# Side-chain edits in a minibinder for a tautomerase-like protein

The surface covered by the binder combined helical and loop residues with the amino terminus of the target, a 4-oxalocrotonate tautomerase-like domain-containing protein from Actinomycetes. It offered aromatic rings, aliphatic side chains and positive charges. All structures and binding effects described here were computed rather than measured, and may be mistaken.

Target sequence: MPHLTVHALESDLVGREAALIEKLTDAVVAVYGEWARSIAVVQLIGLPRGRWGIGGLSAEAPSPSVTFGIKEGAFSRPDADEIIARLVAGVTDAIAAVLGERVRSGVTIEFVGTRPGRSGVGGVVVTS

Starting binder, 64 residues: STPEENARLVIRKFLEEVVPSHYDLDNDADLKTVIRTFIKELVGDENAEETFRIAYKYIKRAMQ

Initially, binder Val18, Ser21, Tyr23, Val34 and Phe38 surrounded target Trp35, while binder Thr33 and Thr37 lay against target Ser38. Each design was compared with the incumbent, the best design up to that point. All edits refer to the binder.

## p.Asp24Glu

The p.Asp24Glu change was predicted to be neutral for binding. In helix 2, the aspartate had grazed target Lys71 and Ser128, and the longer glutamate grazed only Lys71. Keeping the charge at so marginal a contact apparently altered little, and the starting design remained the incumbent.

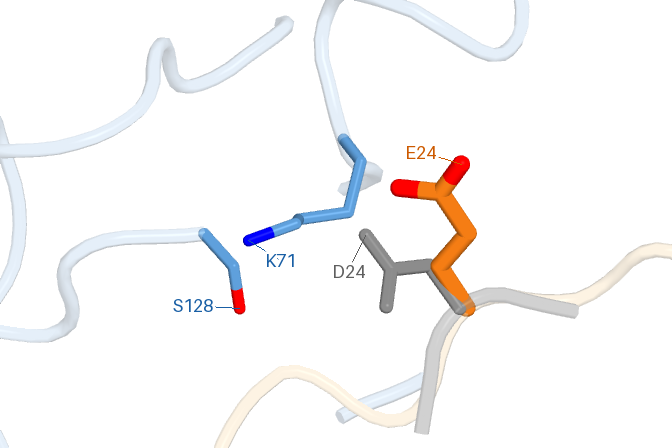
Binder p.Asp24Glu near target Lys71 and Ser128, with the old side chain gray, the new one orange and target residues blue. Here and below, any dashes link polar atoms that lie close in one sampled model; the text counts only contacts that most of the models share.

## p.Tyr23Arg

Introducing p.Tyr23Arg decreased the predicted affinity. The helix 2 tyrosine had hydrogen-bonded to the backbone of target Met1 and rested against Met1, Pro2, Tyr32 and Trp35. The variant could not be placed reliably and was discarded. A flexible cation was probably a poor substitute for a ring in these largely nonpolar surroundings.

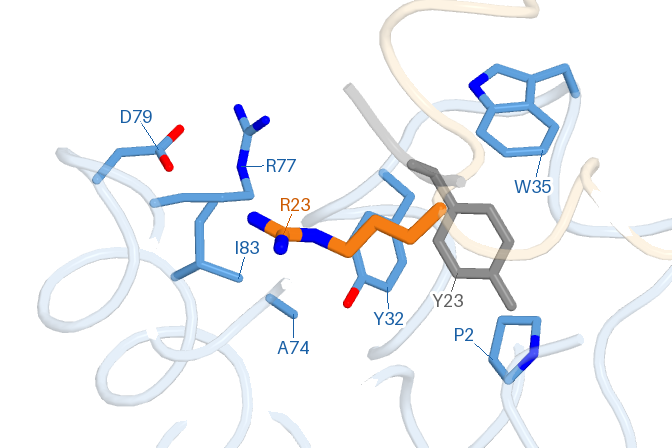
Binder p.Tyr23Arg overlaid on the earlier pose, with target residues including Pro2, Tyr32 and Trp35.

## p.Leu25Arg

For p.Leu25Arg, the prediction was weaker binding. Leu25, in helix 2, had only brushed target Ile39, yet its replacement left the binding mode uncertain. So light a contact did not explain the loss, although a charge may have been unwelcome near a hydrophobic surface. The incumbent stood.

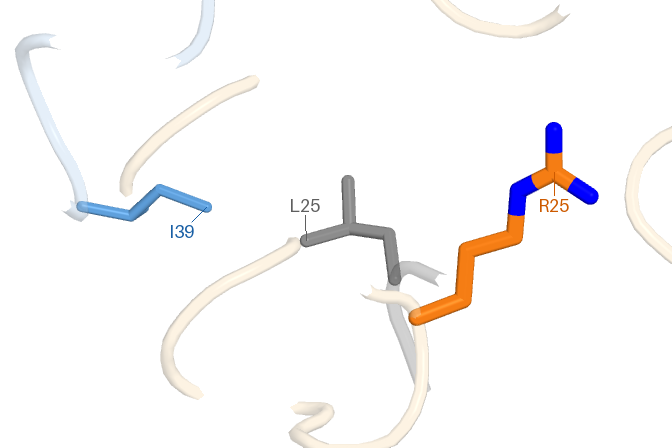
Binder p.Leu25Arg overlaid on the earlier pose, beside target Ile39.

## p.Asp26Met

Overall, p.Asp26Met was a predicted improvement. The aspartate, in the loop after helix 2, had formed a salt bridge with target Lys71, hydrogen-bonded to Ser128 and touched Val126. Methionine instead lay against target Trp35, and the binder shifted. Binder His22 and Leu25 gained contact with target Tyr32, while binder Tyr23 lost its hold on target Met1 and Pro2.

Covering aromatic surface with a flexible, nonpolar side chain plausibly outweighed the lost polar bonds, which must compete with water. This design became the incumbent.

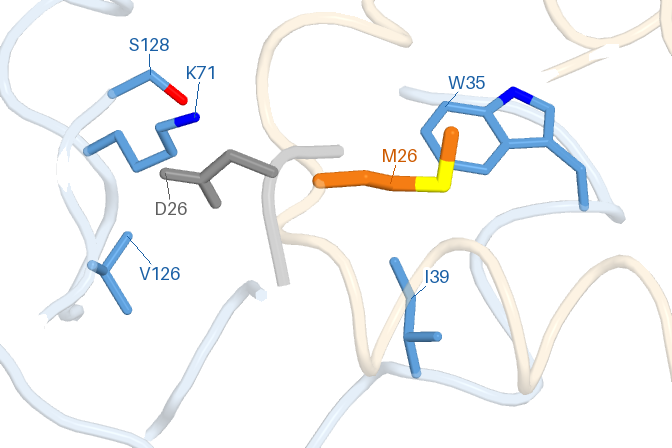
Binder p.Asp26Met with target Trp35, Ile39, Lys71, Val126 and Ser128.

## p.Ser1Pro

Modelled binding was preserved under p.Ser1Pro. Neither residue at the binder's amino terminus made lasting contact with the target, so the more rigid proline presumably had little to influence. It was not retained.

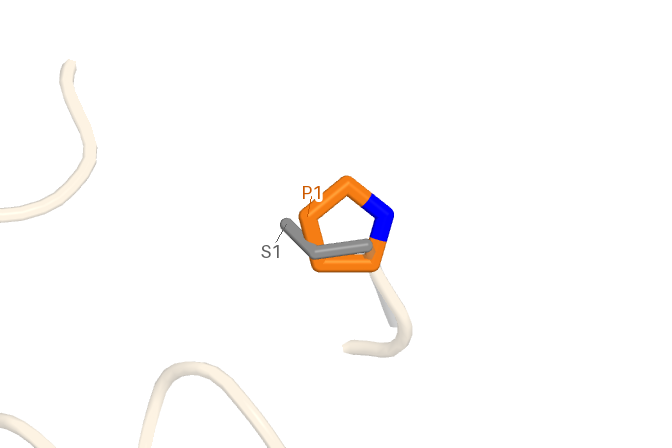
Binder p.Ser1Pro, with no target residue near enough to be drawn.

## p.Tyr23Phe

When p.Tyr23Phe was examined, the prediction was reduced binding. In the shifted pose, this helix 2 tyrosine only skimmed target Trp35, and phenylalanine had no persistent contact. The hydroxyl group therefore seemed to matter, though the contacts did not show why. Tyrosine was kept.

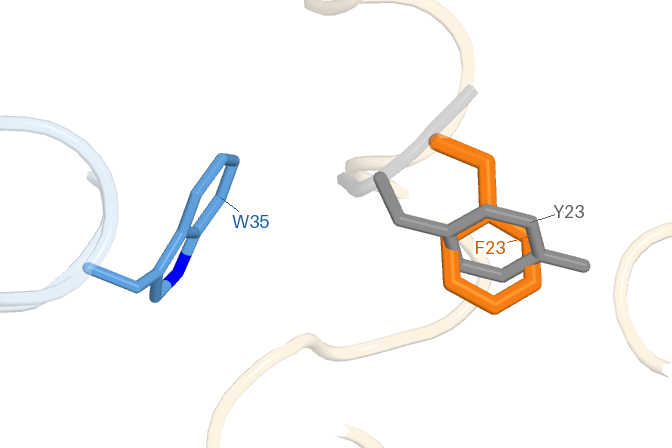
Binder p.Tyr23Phe beside target Trp35.

## p.His22Asn+p.Glu46Val

The p.His22Asn+p.Glu46Val change was predicted to hurt binding. In helix 2, His22 had lain against target Tyr32 and Arg77 and hydrogen-bonded to Arg77 and Asp79. The smaller asparagine kept only the Arg77 interactions. Loop position 46 stayed clear of the target with either residue. Losing the ring's contacts was a plausible cause, but this design could not separate the edits, and neither was adopted.

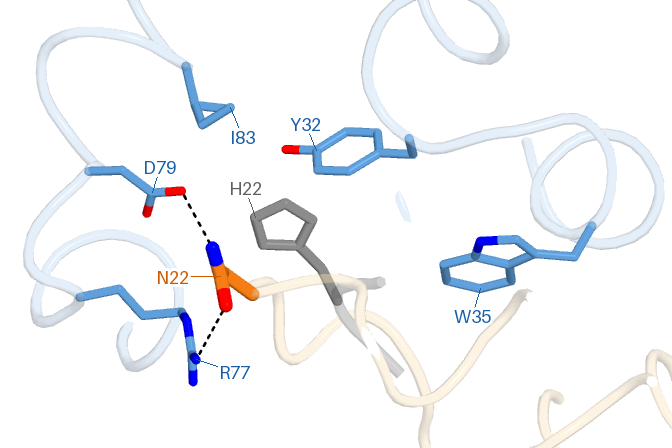
Binder p.His22Asn with target residues including Tyr32, Arg77 and Asp79.

## p.Phe38Tyr

Introducing p.Phe38Tyr lowered the computed affinity. Phe38, in helix 3, had sat against target Trp35, which the tyrosine scarcely reached. The added hydroxyl may have disturbed the fit between the rings. A new hydrogen bond from the binder's Ser21 backbone to target Arg77 did not compensate, and the edit was dropped.

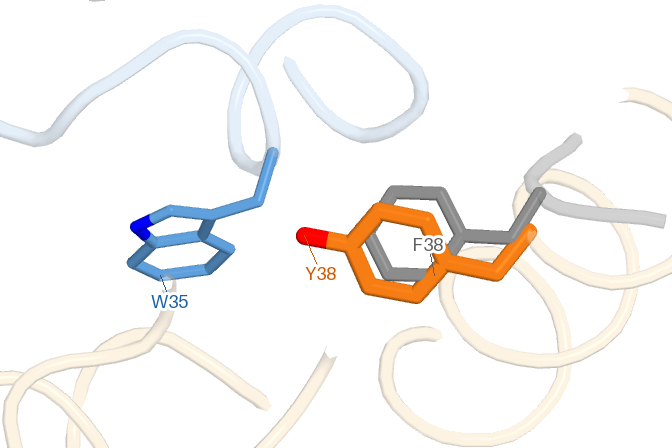
Binder p.Phe38Tyr beside target Trp35.

## p.Glu17Ile+p.Phe38Met

For p.Glu17Ile+p.Phe38Met, the expectation was much weaker binding. Glu17 in helix 1 had grazed target Trp35, and Phe38 in helix 3 had pressed against it. The variant had no dependable placement and was rejected. Removing the flat ring or the exposed charge could each have contributed.

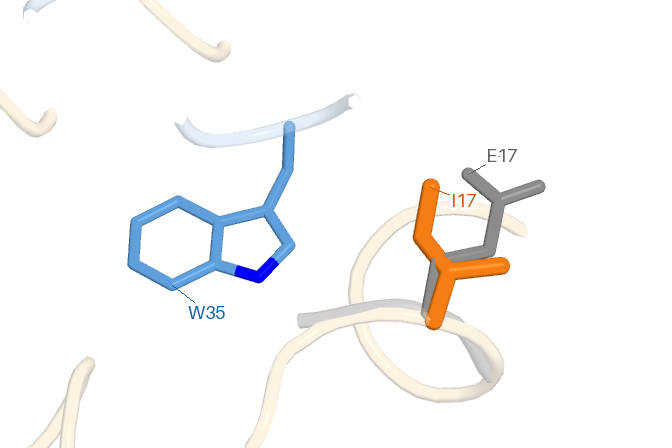
Binder p.Glu17Ile overlaid on the earlier pose, beside target Trp35.

## p.Val18Trp+p.Ser21Glu

On balance, p.Val18Trp+p.Ser21Glu was a predicted setback. Loop residue Val18 and helix 2 residue Ser21 had both touched target Trp35, with the serine also hydrogen-bonding to Trp35 and the Tyr32 backbone. Neither replacement held a contact.

Binder Asp28 and Ala29 reached target Ser128 and Val121, respectively, but binder Thr33 and Thr37 left target Ser38. One or both larger side chains may have fitted poorly beside Trp35. The incumbent was unchanged.

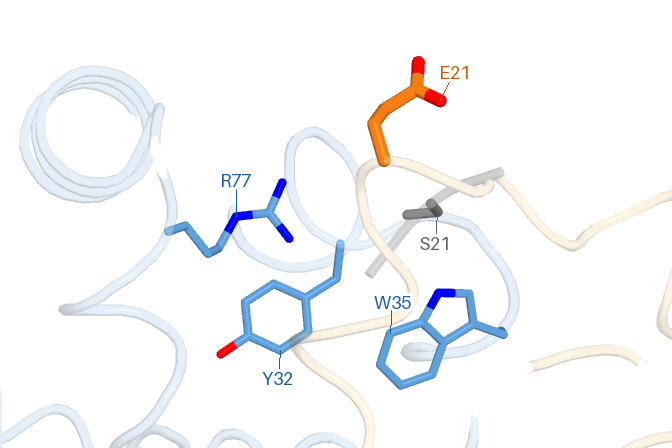
Binder p.Ser21Glu with target Tyr32, Trp35 and Arg77.

## p.Glu46Val

Predicted binding was maintained under p.Glu46Val alone. This loop position again made no stable contact, and the edit was not carried forward. Its neutrality suggested that p.His22Asn had caused the earlier loss when the two were paired.

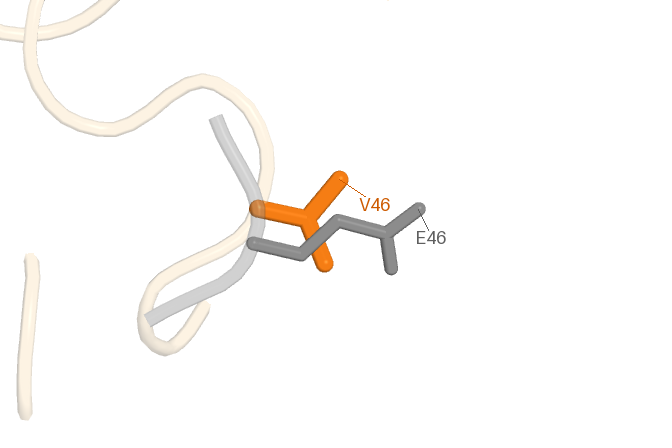
Binder p.Glu46Val, with no target residue close enough to appear.

## p.Met26Gln+p.Thr37Ile

Evaluation of p.Met26Gln+p.Thr37Ile predicted greatly reduced binding. Loop residue Met26 had covered target Trp35, and Thr37 in helix 3 had met target Ser38. No trustworthy pose emerged. A polar amide beside the tryptophan or a bulkier group beside the serine could have been responsible, and both edits were discarded.

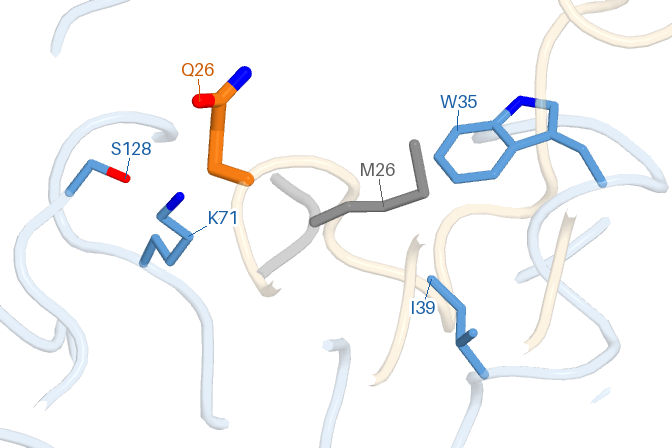
Binder p.Met26Gln overlaid on the earlier pose, with target Trp35, Ile39, Lys71 and Ser128.

## p.Phe38Arg

The p.Phe38Arg change hurt modelled binding. Arginine exchanged the close helix 3 contact with target Trp35 for glancing contacts with target Glu34 and Trp35, although binder Val34 gained contact with the tryptophan. As with tyrosine, a more polar side chain seemed to suit this position less well. Phenylalanine stayed.

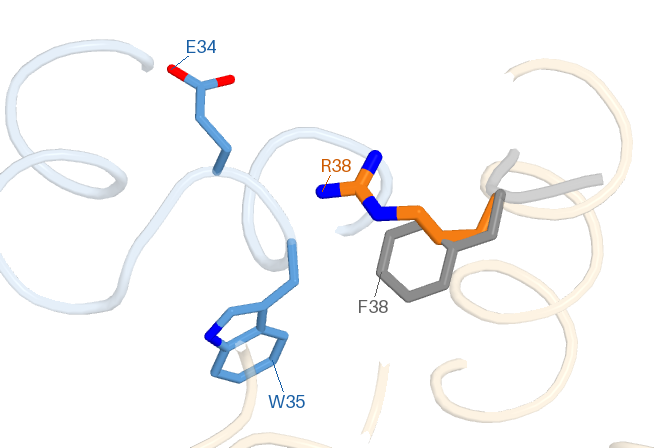
Binder p.Phe38Arg with target Glu34 and Trp35.

## p.His22Gln+p.Leu25Ala

Introducing p.His22Gln+p.Leu25Ala into helix 2 sharply decreased the predicted affinity. Glutamine gave up the histidine's bonds to target Arg77 and Asp79, bonding instead to Trp35 and the Tyr32 backbone. Alanine preserved the leucine's backbone hydrogen bond with target Met1 and its contacts with Tyr32 and Ile70, but lost Ala74.

The binder's Ser21 backbone gained a bond to target Arg77, and binder Val34 met target Trp35 and Ile39. These gains apparently could not offset the redirected polar group, the reduced hydrophobic bulk, or both. The pair was rejected.

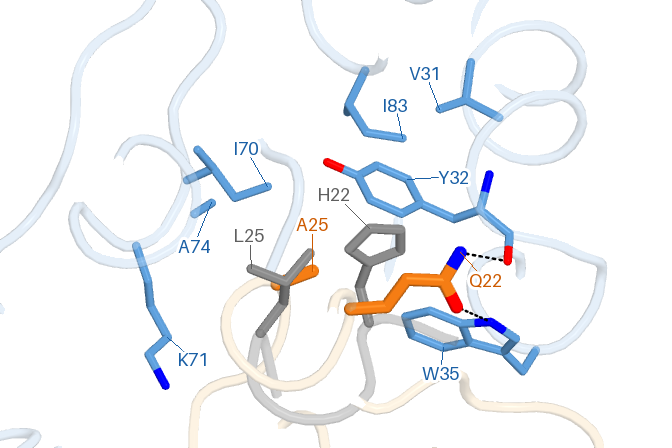
Binder p.His22Gln+p.Leu25Ala with target residues including Tyr32, Trp35, Ile70 and Ala74.

## p.Val19Lys+p.His22Asn

For p.Val19Lys+p.His22Asn, the prediction was much stronger binding. Loop position 19 had no lasting target contact before or after. In helix 2, Asn22 kept a hydrogen bond to target Arg77, relinquished Tyr32 and Asp79, and settled against Trp35. Binder Ser21 now bonded to Arg77 through both backbone and side chain, and binder Val34 touched Trp35.

Because asparagine had fared worse without Lys19, it could not take the credit alone. Lysine may have favored a useful loop conformation, but it was never tested separately and the contacts did not reveal its role. This design became the incumbent.

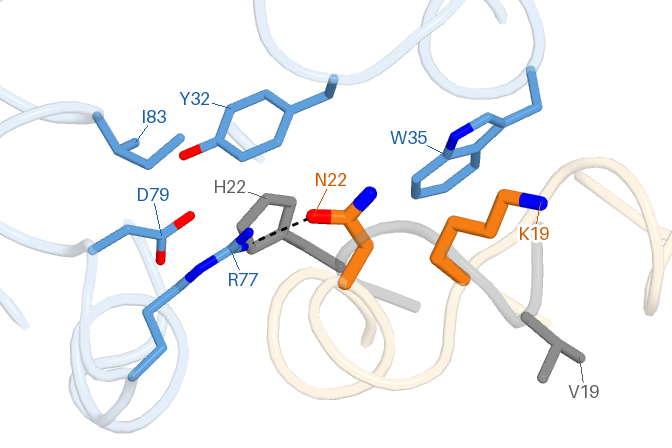
Binder p.Val19Lys+p.His22Asn with target residues including Tyr32, Trp35, Arg77 and Asp79.

## p.Leu25Tyr+p.Met26Gln

Taken together, p.Leu25Tyr+p.Met26Gln was a large predicted setback. Leu25 in helix 2 had nestled among target Pro2, Tyr32, Trp35 and Ile70, while loop residue Met26 touched Trp35. Their backbones had bonded to target Met1 and Lys71, respectively. The variant could not be positioned with any certainty and was dropped. Crowding by tyrosine or the polarity of glutamine may have spoiled this hydrophobic cluster.

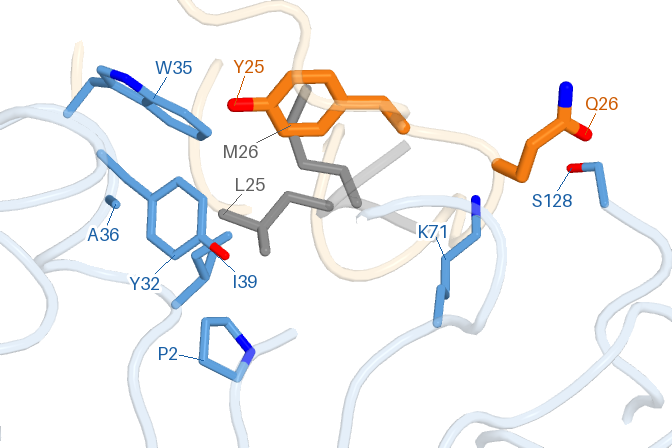
Binder p.Leu25Tyr+p.Met26Gln overlaid on the earlier pose, with target residues including Pro2, Tyr32, Trp35 and Lys71.

## p.Glu17Tyr

Computed binding was severely impaired under p.Glu17Tyr. The helix 1 glutamate had brushed target Trp35, and tyrosine merely brushed Glu34 and Trp35, while binder Leu25 lost target Pro2. These small differences did not account for so large an effect. Glutamate was retained.

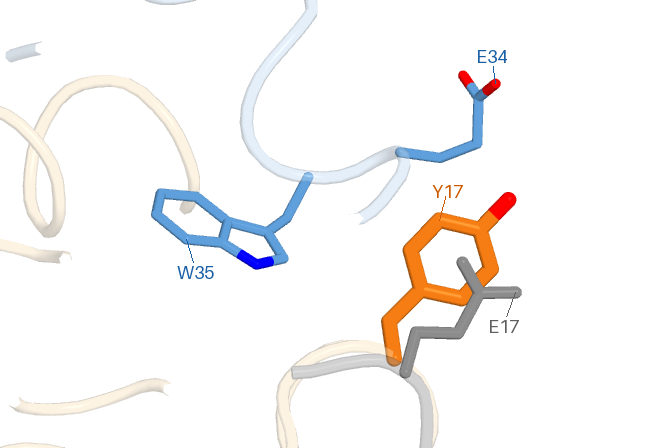
Binder p.Glu17Tyr with target Glu34 and Trp35.

## p.Asp24Glu in the Lys19, Asn22, Met26 background

Revisited here, p.Asp24Glu was predicted to make little difference to binding. Glutamate kept this helix 2 position's contact with target Gly73 and added a salt bridge and a backbone hydrogen bond to Lys71. The costs of shedding water and ordering a longer side chain may have cancelled the gain. The incumbent stood.

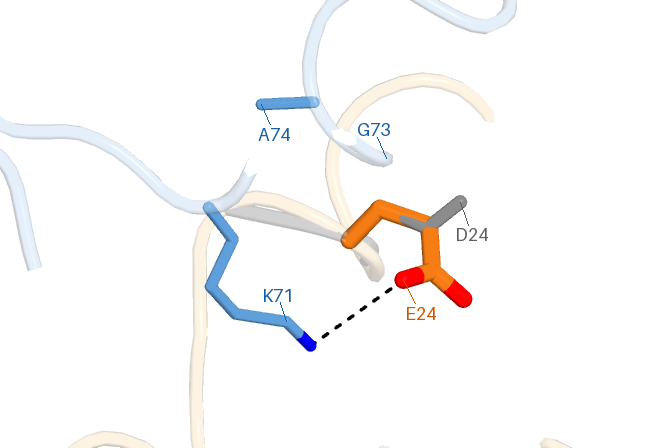
Binder p.Asp24Glu with target Lys71, Gly73 and Ala74.

## What the predictions favored at this surface

The best design carried p.Val19Lys+p.His22Asn+p.Asp26Met. It was predicted to bind far better than the starting design, with a confidently modelled interface.

Final sequence: STPEENARLVIRKFLEEVKPSNYDLMNDADLKTVIRTFIKELVGDENAEETFRIAYKYIKRAMQ

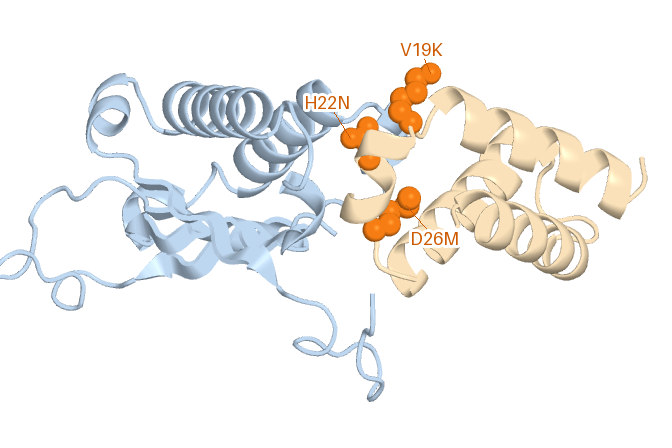
The final complex, with the target pale blue, the binder pale orange and side chains differing from the start as orange spheres.

The predictions favored a mainly nonpolar enclosure of target Trp35, formed by binder Val18, Leu25, Met26, Val34 and Phe38. Methionine was preferred to aspartate at position 26, phenylalanine to tyrosine or arginine at 38, and leucine to arginine at 25, where it also reached target Pro2, Tyr32 and Ile70.

Small polar residues at binder positions 21 and 22 engaged target Arg77, with Asn22 favored only alongside Lys19. Binder Asp30 bonded to the target's Met1 backbone, and binder Thr33 and Thr37 covered target Ser38, although none of these was varied alone.

The predictions argued against replacing binder Glu17 or Tyr23, despite their slight contacts. With less certainty, because the edits were paired, they also disfavored bulk at positions 18 and 21, alanine or tyrosine at 25, and glutamine at 22 or 26. Edits at binder positions 1 and 46, and an added salt bridge to target Lys71, brought no predicted benefit.